The target is a bacterial tetratricopeptide repeat protein, and the binder is a 67-residue minibinder.

Target sequence: MAKQDDPDWWTTAIGLEAQGKLGAAEKVIRRALDPQGEPSSAQIAYLYELRCRRLAKEGRFEEARAAAETGYSFMCEYASGATSGCEGIALSQEANLYRKTLDKALRQAEAKAVPRVKRKLT
Starting binder sequence: SKDSRLEILTKRFIYYRRRYKEAVDNGSSVEEISELFEKYADAKENFLDAADNATEEEKEEFAASQV

Predicted structure:
Amino acid sequence: MAKQDDPDWWTTAIGLEAQGKLGAAEKVIRRALDPQGEPSSAQIAYLYELRCRRLAKEGRFEEARAAAETGYSFMCEYASGATSGCEGIALSQEANLYRKTLDKALRQAEAKAVPRVKRKLT
Amino acid sequence: SKDSRLEILTKRFIYYRRRYKEAVDNGSSVEEISELFEKYADAKENFLDAADNATEEEKEEFAASQV
């Protein structure tokens, strides 16, 4: 791979996500949007993806689901900008993956938050 | 561990995400984009599962490997 060594801020955020540093990952993405750029809908969607996962880990499920819905809306906006049928199919599949993975994360976090052992003590 | 699963899955996710995005941006064939999307989707799902279930020790080992 004959690529420049400059860190991709997407790659940096993914590394922080692996470490569970979701707030730091959000900050990396947010800083990438600051300098006069008009943020792409996909960049905003990734920000909301990270926020959803952080809120879910904090047990704030209503807010996490709202973040997922907002992020999905930006993914759909990104897909609507497709300039070819091939690109449109790809971006629509990507939006579906976005929603699928966040729904799974939310369901798993919700399941962990209601231990069955505690319910049996009542 | 010497072969951190989290490191491997993170690198695969980054690699296939890049390959997929390049194929879309370059207007590659439907067949190529479709194959790359399957790999990207699998890599993303595995990465997220690993990141969600990583122990504090695994996260610390990953962070040390990133320096």

Every structure and every effect on binding described here is a plausible estimate from a computer model; nothing was measured in the lab.

### Trial 1: F13V/R17M

In comparison to the reference, here the starting design, the binder carrying F13V/R17M showed a large predicted loss of affinity for the target. Both residues sit on the binder's helix 1, where F13 lay against the target's I14 and R17 against its W10. The model found no reliable placement for the mutant, so its new contacts can't be read. Valine is smaller than phenylalanine and has no ring, which may have weakened the contact with I14, but the two mutations can't be separated. The reference stayed as it was.

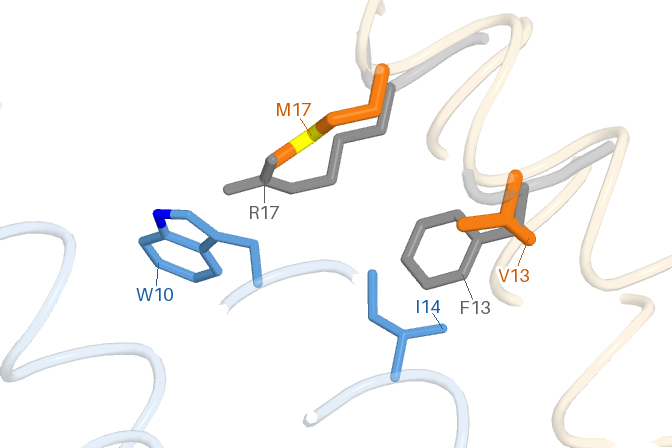
Binder mutations F13V and R17M near target residues W10 and I14, with the old side chains in gray, the new ones in orange, the target in blue, and the mutant laid onto the earlier design's pose. Only one of the repeated predictions is pictured each time, with dashes for its possible hydrogen bonds; a bond that most other predictions lack is treated as absent in the text.

### Trial 2: Y20I/E45D

Carrying Y20I/E45D, the complex with the target was predicted to be far less stable than the reference. On helix 1, the Y20 side chain had hydrogen-bonded to the backbone of the target's A90 and rested on that residue. On helix 2, E45 had paired with the target's K100 and touched L97. Isoleucine can't make a side-chain hydrogen bond, while aspartate keeps the negative charge on a shorter arm. Either change could have contributed, and the mutant's position was too uncertain to show which. The starting design remained the reference.

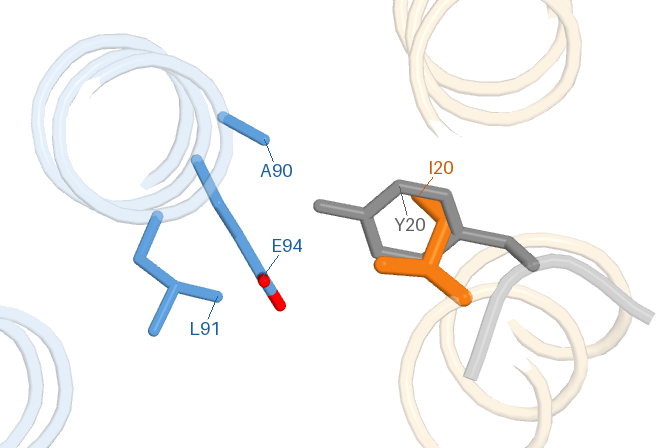
Binder mutation Y20I near target residues A90, L91 and E94.

### Trial 3: Y20I

It was binding to the target that was assessed for the Y20I mutant, now without a partner mutation; it was predicted to bind much less strongly than the reference. This isolated the change at position 20: replacing the tyrosine was enough for a large predicted loss by itself. The likely reason is that isoleucine offers neither the aromatic ring nor the hydroxyl that tyrosine had used at A90. Again the model gave no dependable pose, and the mutation was not kept.

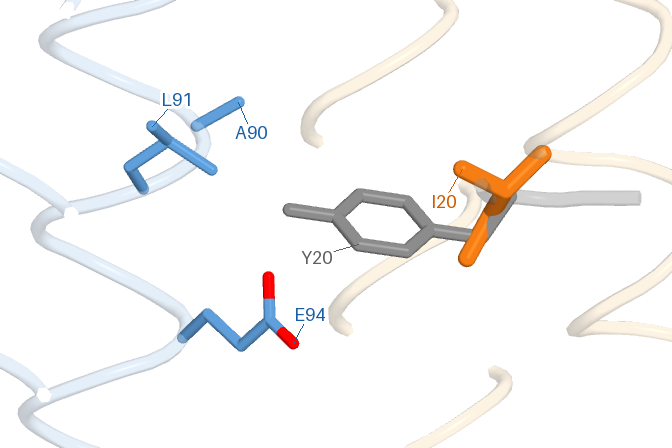
Binder mutation Y20I near target residues A90, L91 and E94, with the mutant laid onto the earlier design's pose.

### Trial 4: Y15Q/K44L

Predicted binding affinity following Y15Q/K44L turned out much lower. Y15, on helix 1, had no lasting contact with the target. K44, on helix 2, formed a salt bridge with the target's E49 while its chain lay along L97. Leucine could still suit L97, but it has no charge to offer E49, which may explain part of the loss. Y15Q may also have mattered in some way the contacts don't show. With no trustworthy pose to inspect, the question stayed open, and so did the search from the same reference.

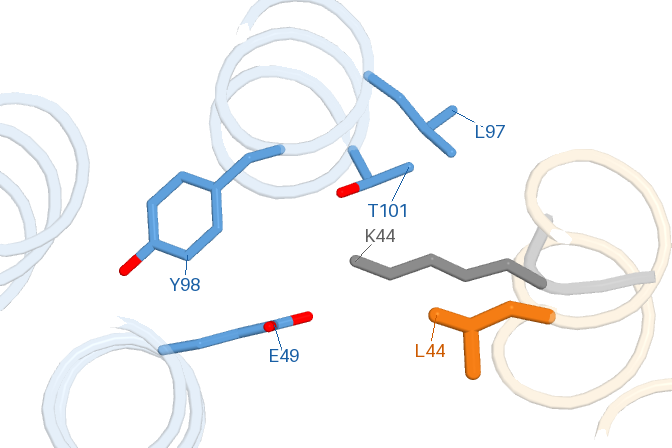
Binder mutation K44L near target residues E49, L97, Y98 and T101, with the mutant laid onto the earlier design's pose.

### Trial 5: R17V/K21R

In comparison to the reference, the binder carrying R17V/K21R showed a predicted loss of affinity for the target. In the reference, helix 1 placed R17 on the target's W10 and K21 in a salt bridge with E94. The mutant docked differently: V17 now met L97, while R21 paired with E49 and lay against Y98 and T101. Arginine kept its positive charge and found a new acidic partner, yet the rearranged interface was still predicted to be weaker. Because the whole pose moved, neither mutation can be blamed alone. The reference did not change.

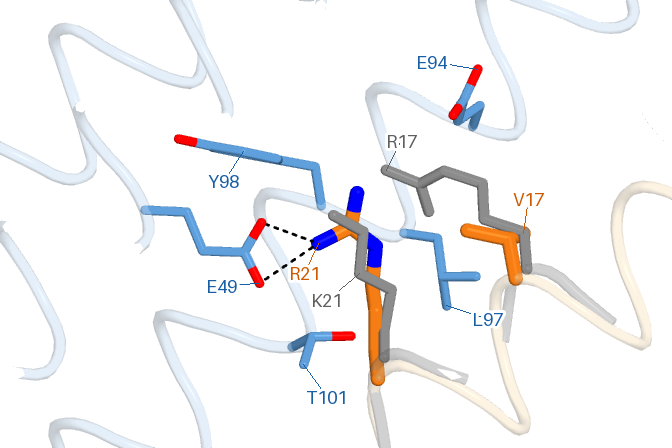
Binder mutations R17V and K21R near target residues E49, E94, L97, Y98 and T101, with the old binder laid onto the new pose.

### Trial 6: S29A/F47V

Carrying S29A/F47V, the complex with the target was predicted to be far less stable than the reference. S29 sits in a loop and had no steady contact with the target. F47, on helix 2, covered the target's I14, E17 and A18. Valine is much smaller than phenylalanine and probably filled that site poorly, though S29A came along with it and the model offered no firm pose. The starting design was kept.

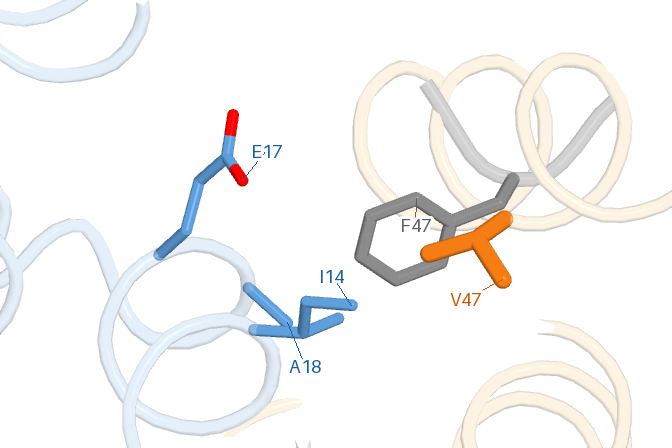
Binder mutation F47V near target residues I14, E17 and A18.

### Trial 7: F13W

It was binding to the target that was assessed for the F13W mutant, and it was predicted to bind much less strongly than the reference. This helix 1 position faced the target's I14 through a phenylalanine ring. Tryptophan is also aromatic but bulkier, so lack of room is a possible explanation. The mutant's placement was too unsure to confirm a clash, and F13 stayed in the reference.

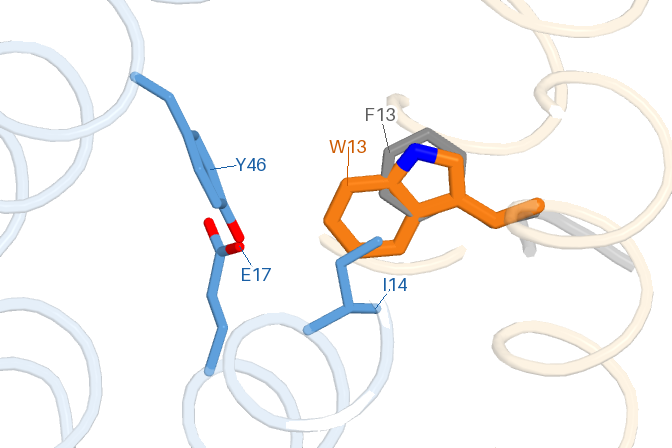
Binder mutation F13W near target residues I14, E17 and Y46, with the mutant laid onto the earlier design's pose.

### Trial 8: F47M/D49Q

Predicted binding affinity following F47M/D49Q turned out much lower. Both positions are on helix 2: F47 covered the target's I14, E17 and A18, and D49 made a salt bridge with its K104. Methionine is greasy but lacks an aromatic ring, and glutamine is polar but uncharged, so it can't replace the salt bridge. Either loss might have hurt; without a reliable pose, the two can't be told apart. The reference carried on unchanged.

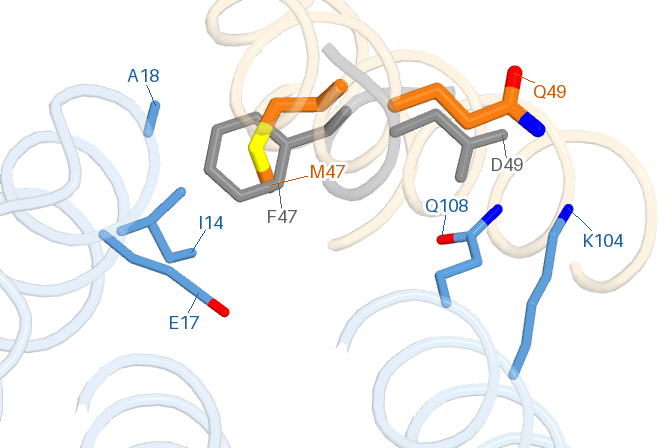
Binder mutations F47M and D49Q near target residues I14, E17, A18, K104 and Q108.

### Trial 9: F13Y

In comparison to the reference, the binder carrying F13Y showed a predicted gain in affinity for the target. The new tyrosine on helix 1 still lay against the target's I14, as phenylalanine had. Nearby, the binder's Y20 shifted its packing from A90 to E94. Tyrosine keeps the aromatic ring and adds a polar hydroxyl, which may suit the edge of this site, although no new hydrogen bond from Y13 was seen. F13Y was carried forward, and this mutant became the reference.

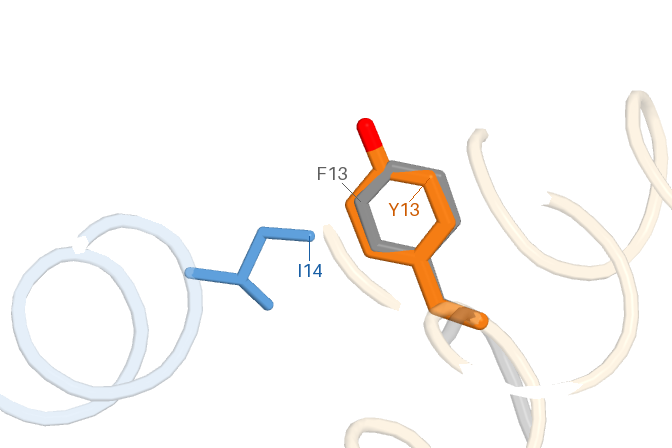
Binder mutation F13Y near target residue I14.

### Trial 10: R17H/Y20W

Carrying R17H/Y20W, the complex with the target was predicted to be more stable than the reference. On helix 1, H17 kept the contact with the target's W10 that R17 had made. Y20 had hydrogen-bonded to E94 and to the backbone of A90; W20 gave up those bonds and packed across A90, L91 and E94 instead. The binder's V24 also gained contact with A90, and Y40 a hydrogen bond to E94, while K21 lost its salt bridge with E94. Tryptophan's larger aromatic surface may account for the broader packing, but the gain belongs to the pair. Both mutations were kept, giving a new reference.

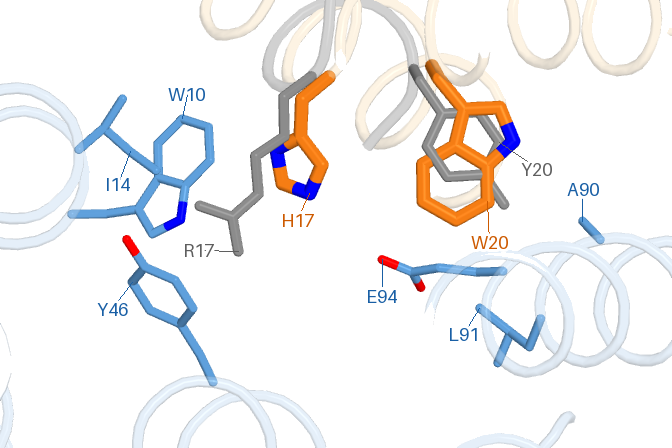
Binder mutations R17H and Y20W near target residues W10, I14, Y46, A90, L91 and E94.

### Trial 11: H17D

It was binding to the target that was assessed for the H17D mutant, which was predicted to bind less strongly than the reference. D17 still touched the target's W10 from helix 1, but it also put a negative charge close to E94, which is negative too. That repulsion is the likeliest reason for the loss. The contact of V24 with A90 and the hydrogen bond of Y40 to E94 also disappeared. H17 was retained.

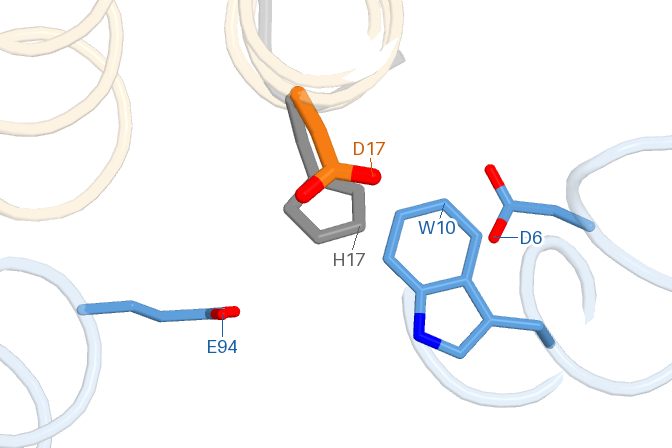
Binder mutation H17D near target residues D6, W10 and E94.

### Trial 12: I33L/F37N

Predicted binding affinity following I33L/F37N turned out much lower. Both residues are on helix 2. I33 had made only slight contact with the target's C86 and A90, whereas F37 lay against Q93, E94 and L97. In the mutant, the binder sat differently: L33 met A18, and N37 hydrogen-bonded to W10 and touched I14. Swapping a large aromatic side chain for a small polar one probably cost greasy contact, but I33L may have played a part. The reference was left alone.

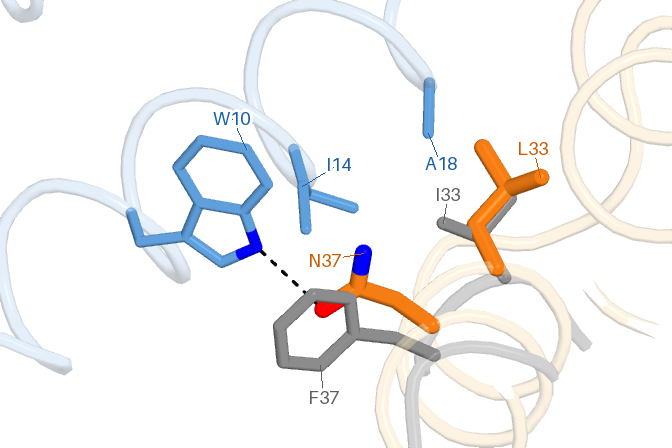
Binder mutations I33L and F37N near target residues W10, I14 and A18, with the old binder laid onto the new pose.

### Trial 13: K21R/S34N

In comparison to the reference, the binder carrying K21R/S34N showed essentially no predicted change in affinity for the target. On helix 1, R21 kept the hydrogen bond to the target's Y78 that K21 had made, a sensible match between two positively charged side chains. On helix 2, S34 had no steady contact, and N34 only grazed Q93. The binder's V30 lost its contact with C86, with no clear predicted cost. Neither mutation was adopted.

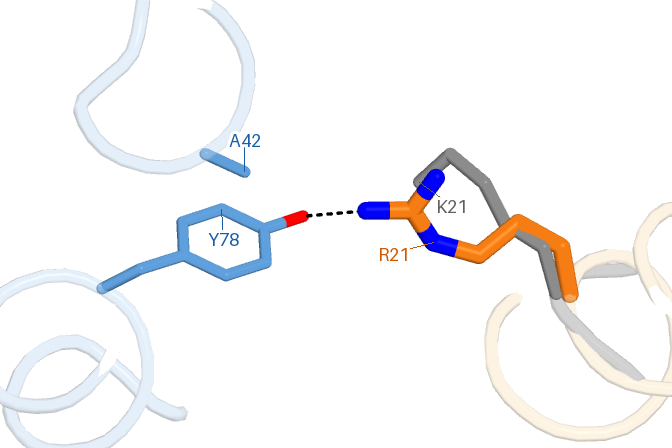
Binder mutation K21R near target residues A42 and Y78.

### Trial 14: H17K/S34N

Carrying H17K/S34N, the complex with the target was predicted to be about as stable as the reference. K17 held on to the target's W10 and added a salt bridge with E94, as its positive charge allows. N34 again made only a fleeting contact with Q93, and V30 again came away from C86. Why the extra salt bridge brought no overall gain isn't clear from the contacts. The reference stood.

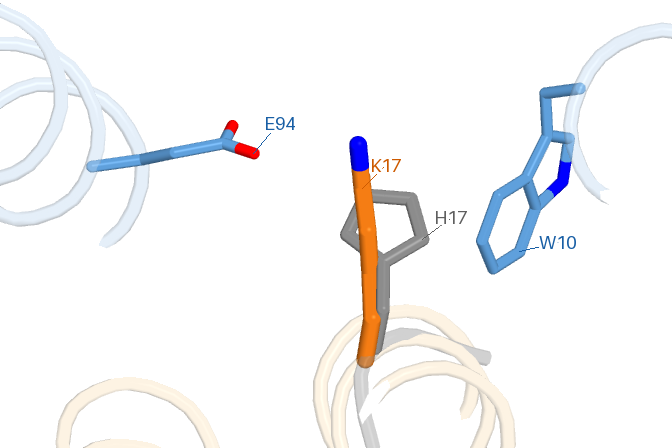
Binder mutation H17K near target residues W10 and E94.

### Trial 15: S34N

It was binding to the target that was assessed for the S34N mutant; it was predicted to bind about as strongly as the reference. On its own, this helix 2 mutation gave the same faint touch on the target's Q93 and the same loss of contact between V30 and C86. Asparagine is polar like serine and slightly larger, so a minor effect is unsurprising. S34 was kept.

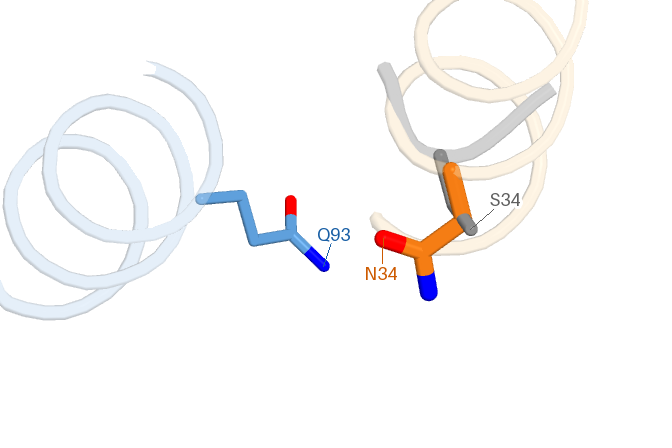
Binder mutation S34N near target residue Q93.

### Trial 16: H17I

Predicted binding affinity following H17I turned out roughly unchanged. Isoleucine still packed on the target's W10, showing that a greasy side chain can hold this helix 1 contact without a ring or charge. Elsewhere, the binder's K44 gained contact with T101 and L6 lost its contact with A18. These shifts may have offset each other, though the contacts can't prove it. H17 remained in the reference.

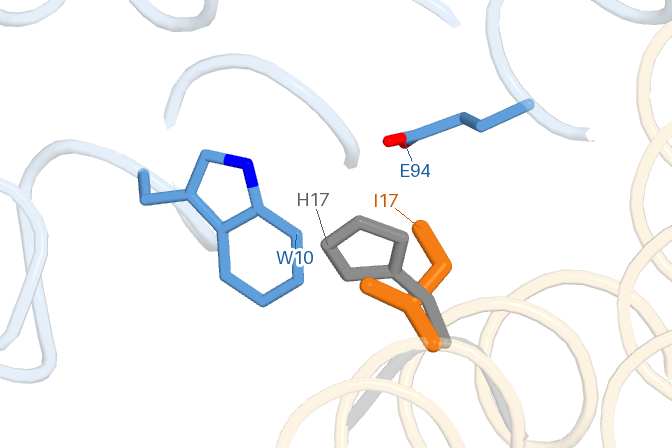
Binder mutation H17I near target residues W10 and E94.

### Trial 17: H17K

In comparison to the reference, the binder carrying H17K showed next to no predicted change in affinity for the target. Without S34N alongside it, K17 again packed on the target's W10 and paired with E94. The binder's K59 was also no longer close to the target's like-charged K57. Both changes look favorable on charge grounds, yet no clear benefit was predicted, and the contacts don't say why. The mutation was not carried forward.

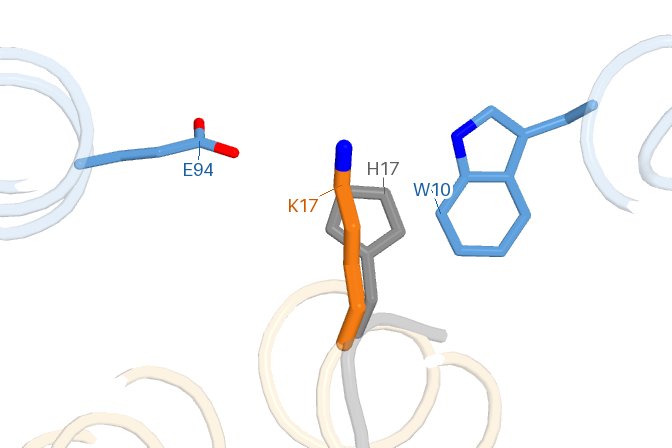
Binder mutation H17K near target residues W10 and E94.

### The overall best

The best design was the Trial 10 mutant, which carries F13Y, R17H and Y20W relative to the start. It was predicted to bind far more strongly than the starting design.

Final binder sequence: SKDSRLEILTKRYIYYHRRWKEAVDNGSSVEEISELFEKYADAKENFLDAADNATEEEKEEFAASQV

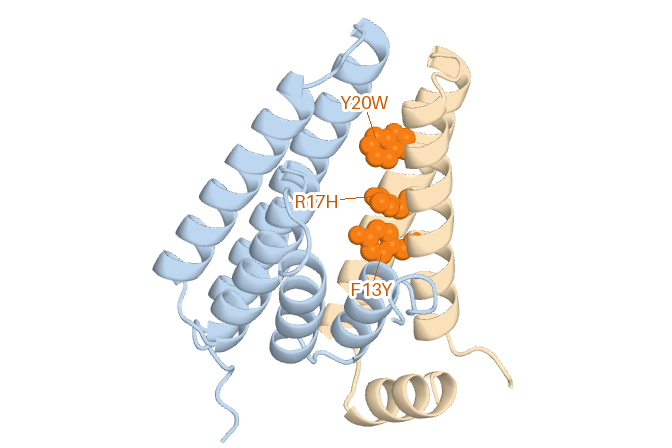
The whole final complex, with the target in pale blue, the binder in pale orange, and the side chains that differ from the start as orange spheres.

### What this target wants from a binder

The predictions favor a binder whose first two helices pair aromatic packing with well-placed charges. On helix 1, position 13 wants a mid-sized aromatic ring against the target's I14: tyrosine did better than phenylalanine, and tryptophan did much worse. Position 20 also favors an aromatic residue near A90 and E94. Isoleucine failed there alone, while tryptophan succeeded alongside R17H.

Position 17 is more forgiving. Histidine, lysine and isoleucine all packed on W10 with similar predicted binding, but aspartate is best avoided so close to E94.

On helix 2, F37 and F47 supply broad greasy contact, and smaller or non-aromatic replacements coincided with large losses, though always with a second mutation present. Charges should oppose the target's: K44 faces E49, while E45 and D49 face K100 and K104. Removing the charge at 44 or 49 also came with large losses, again in pairs, so those lessons are tentative. S34, at the margin, offers little to gain from asparagine.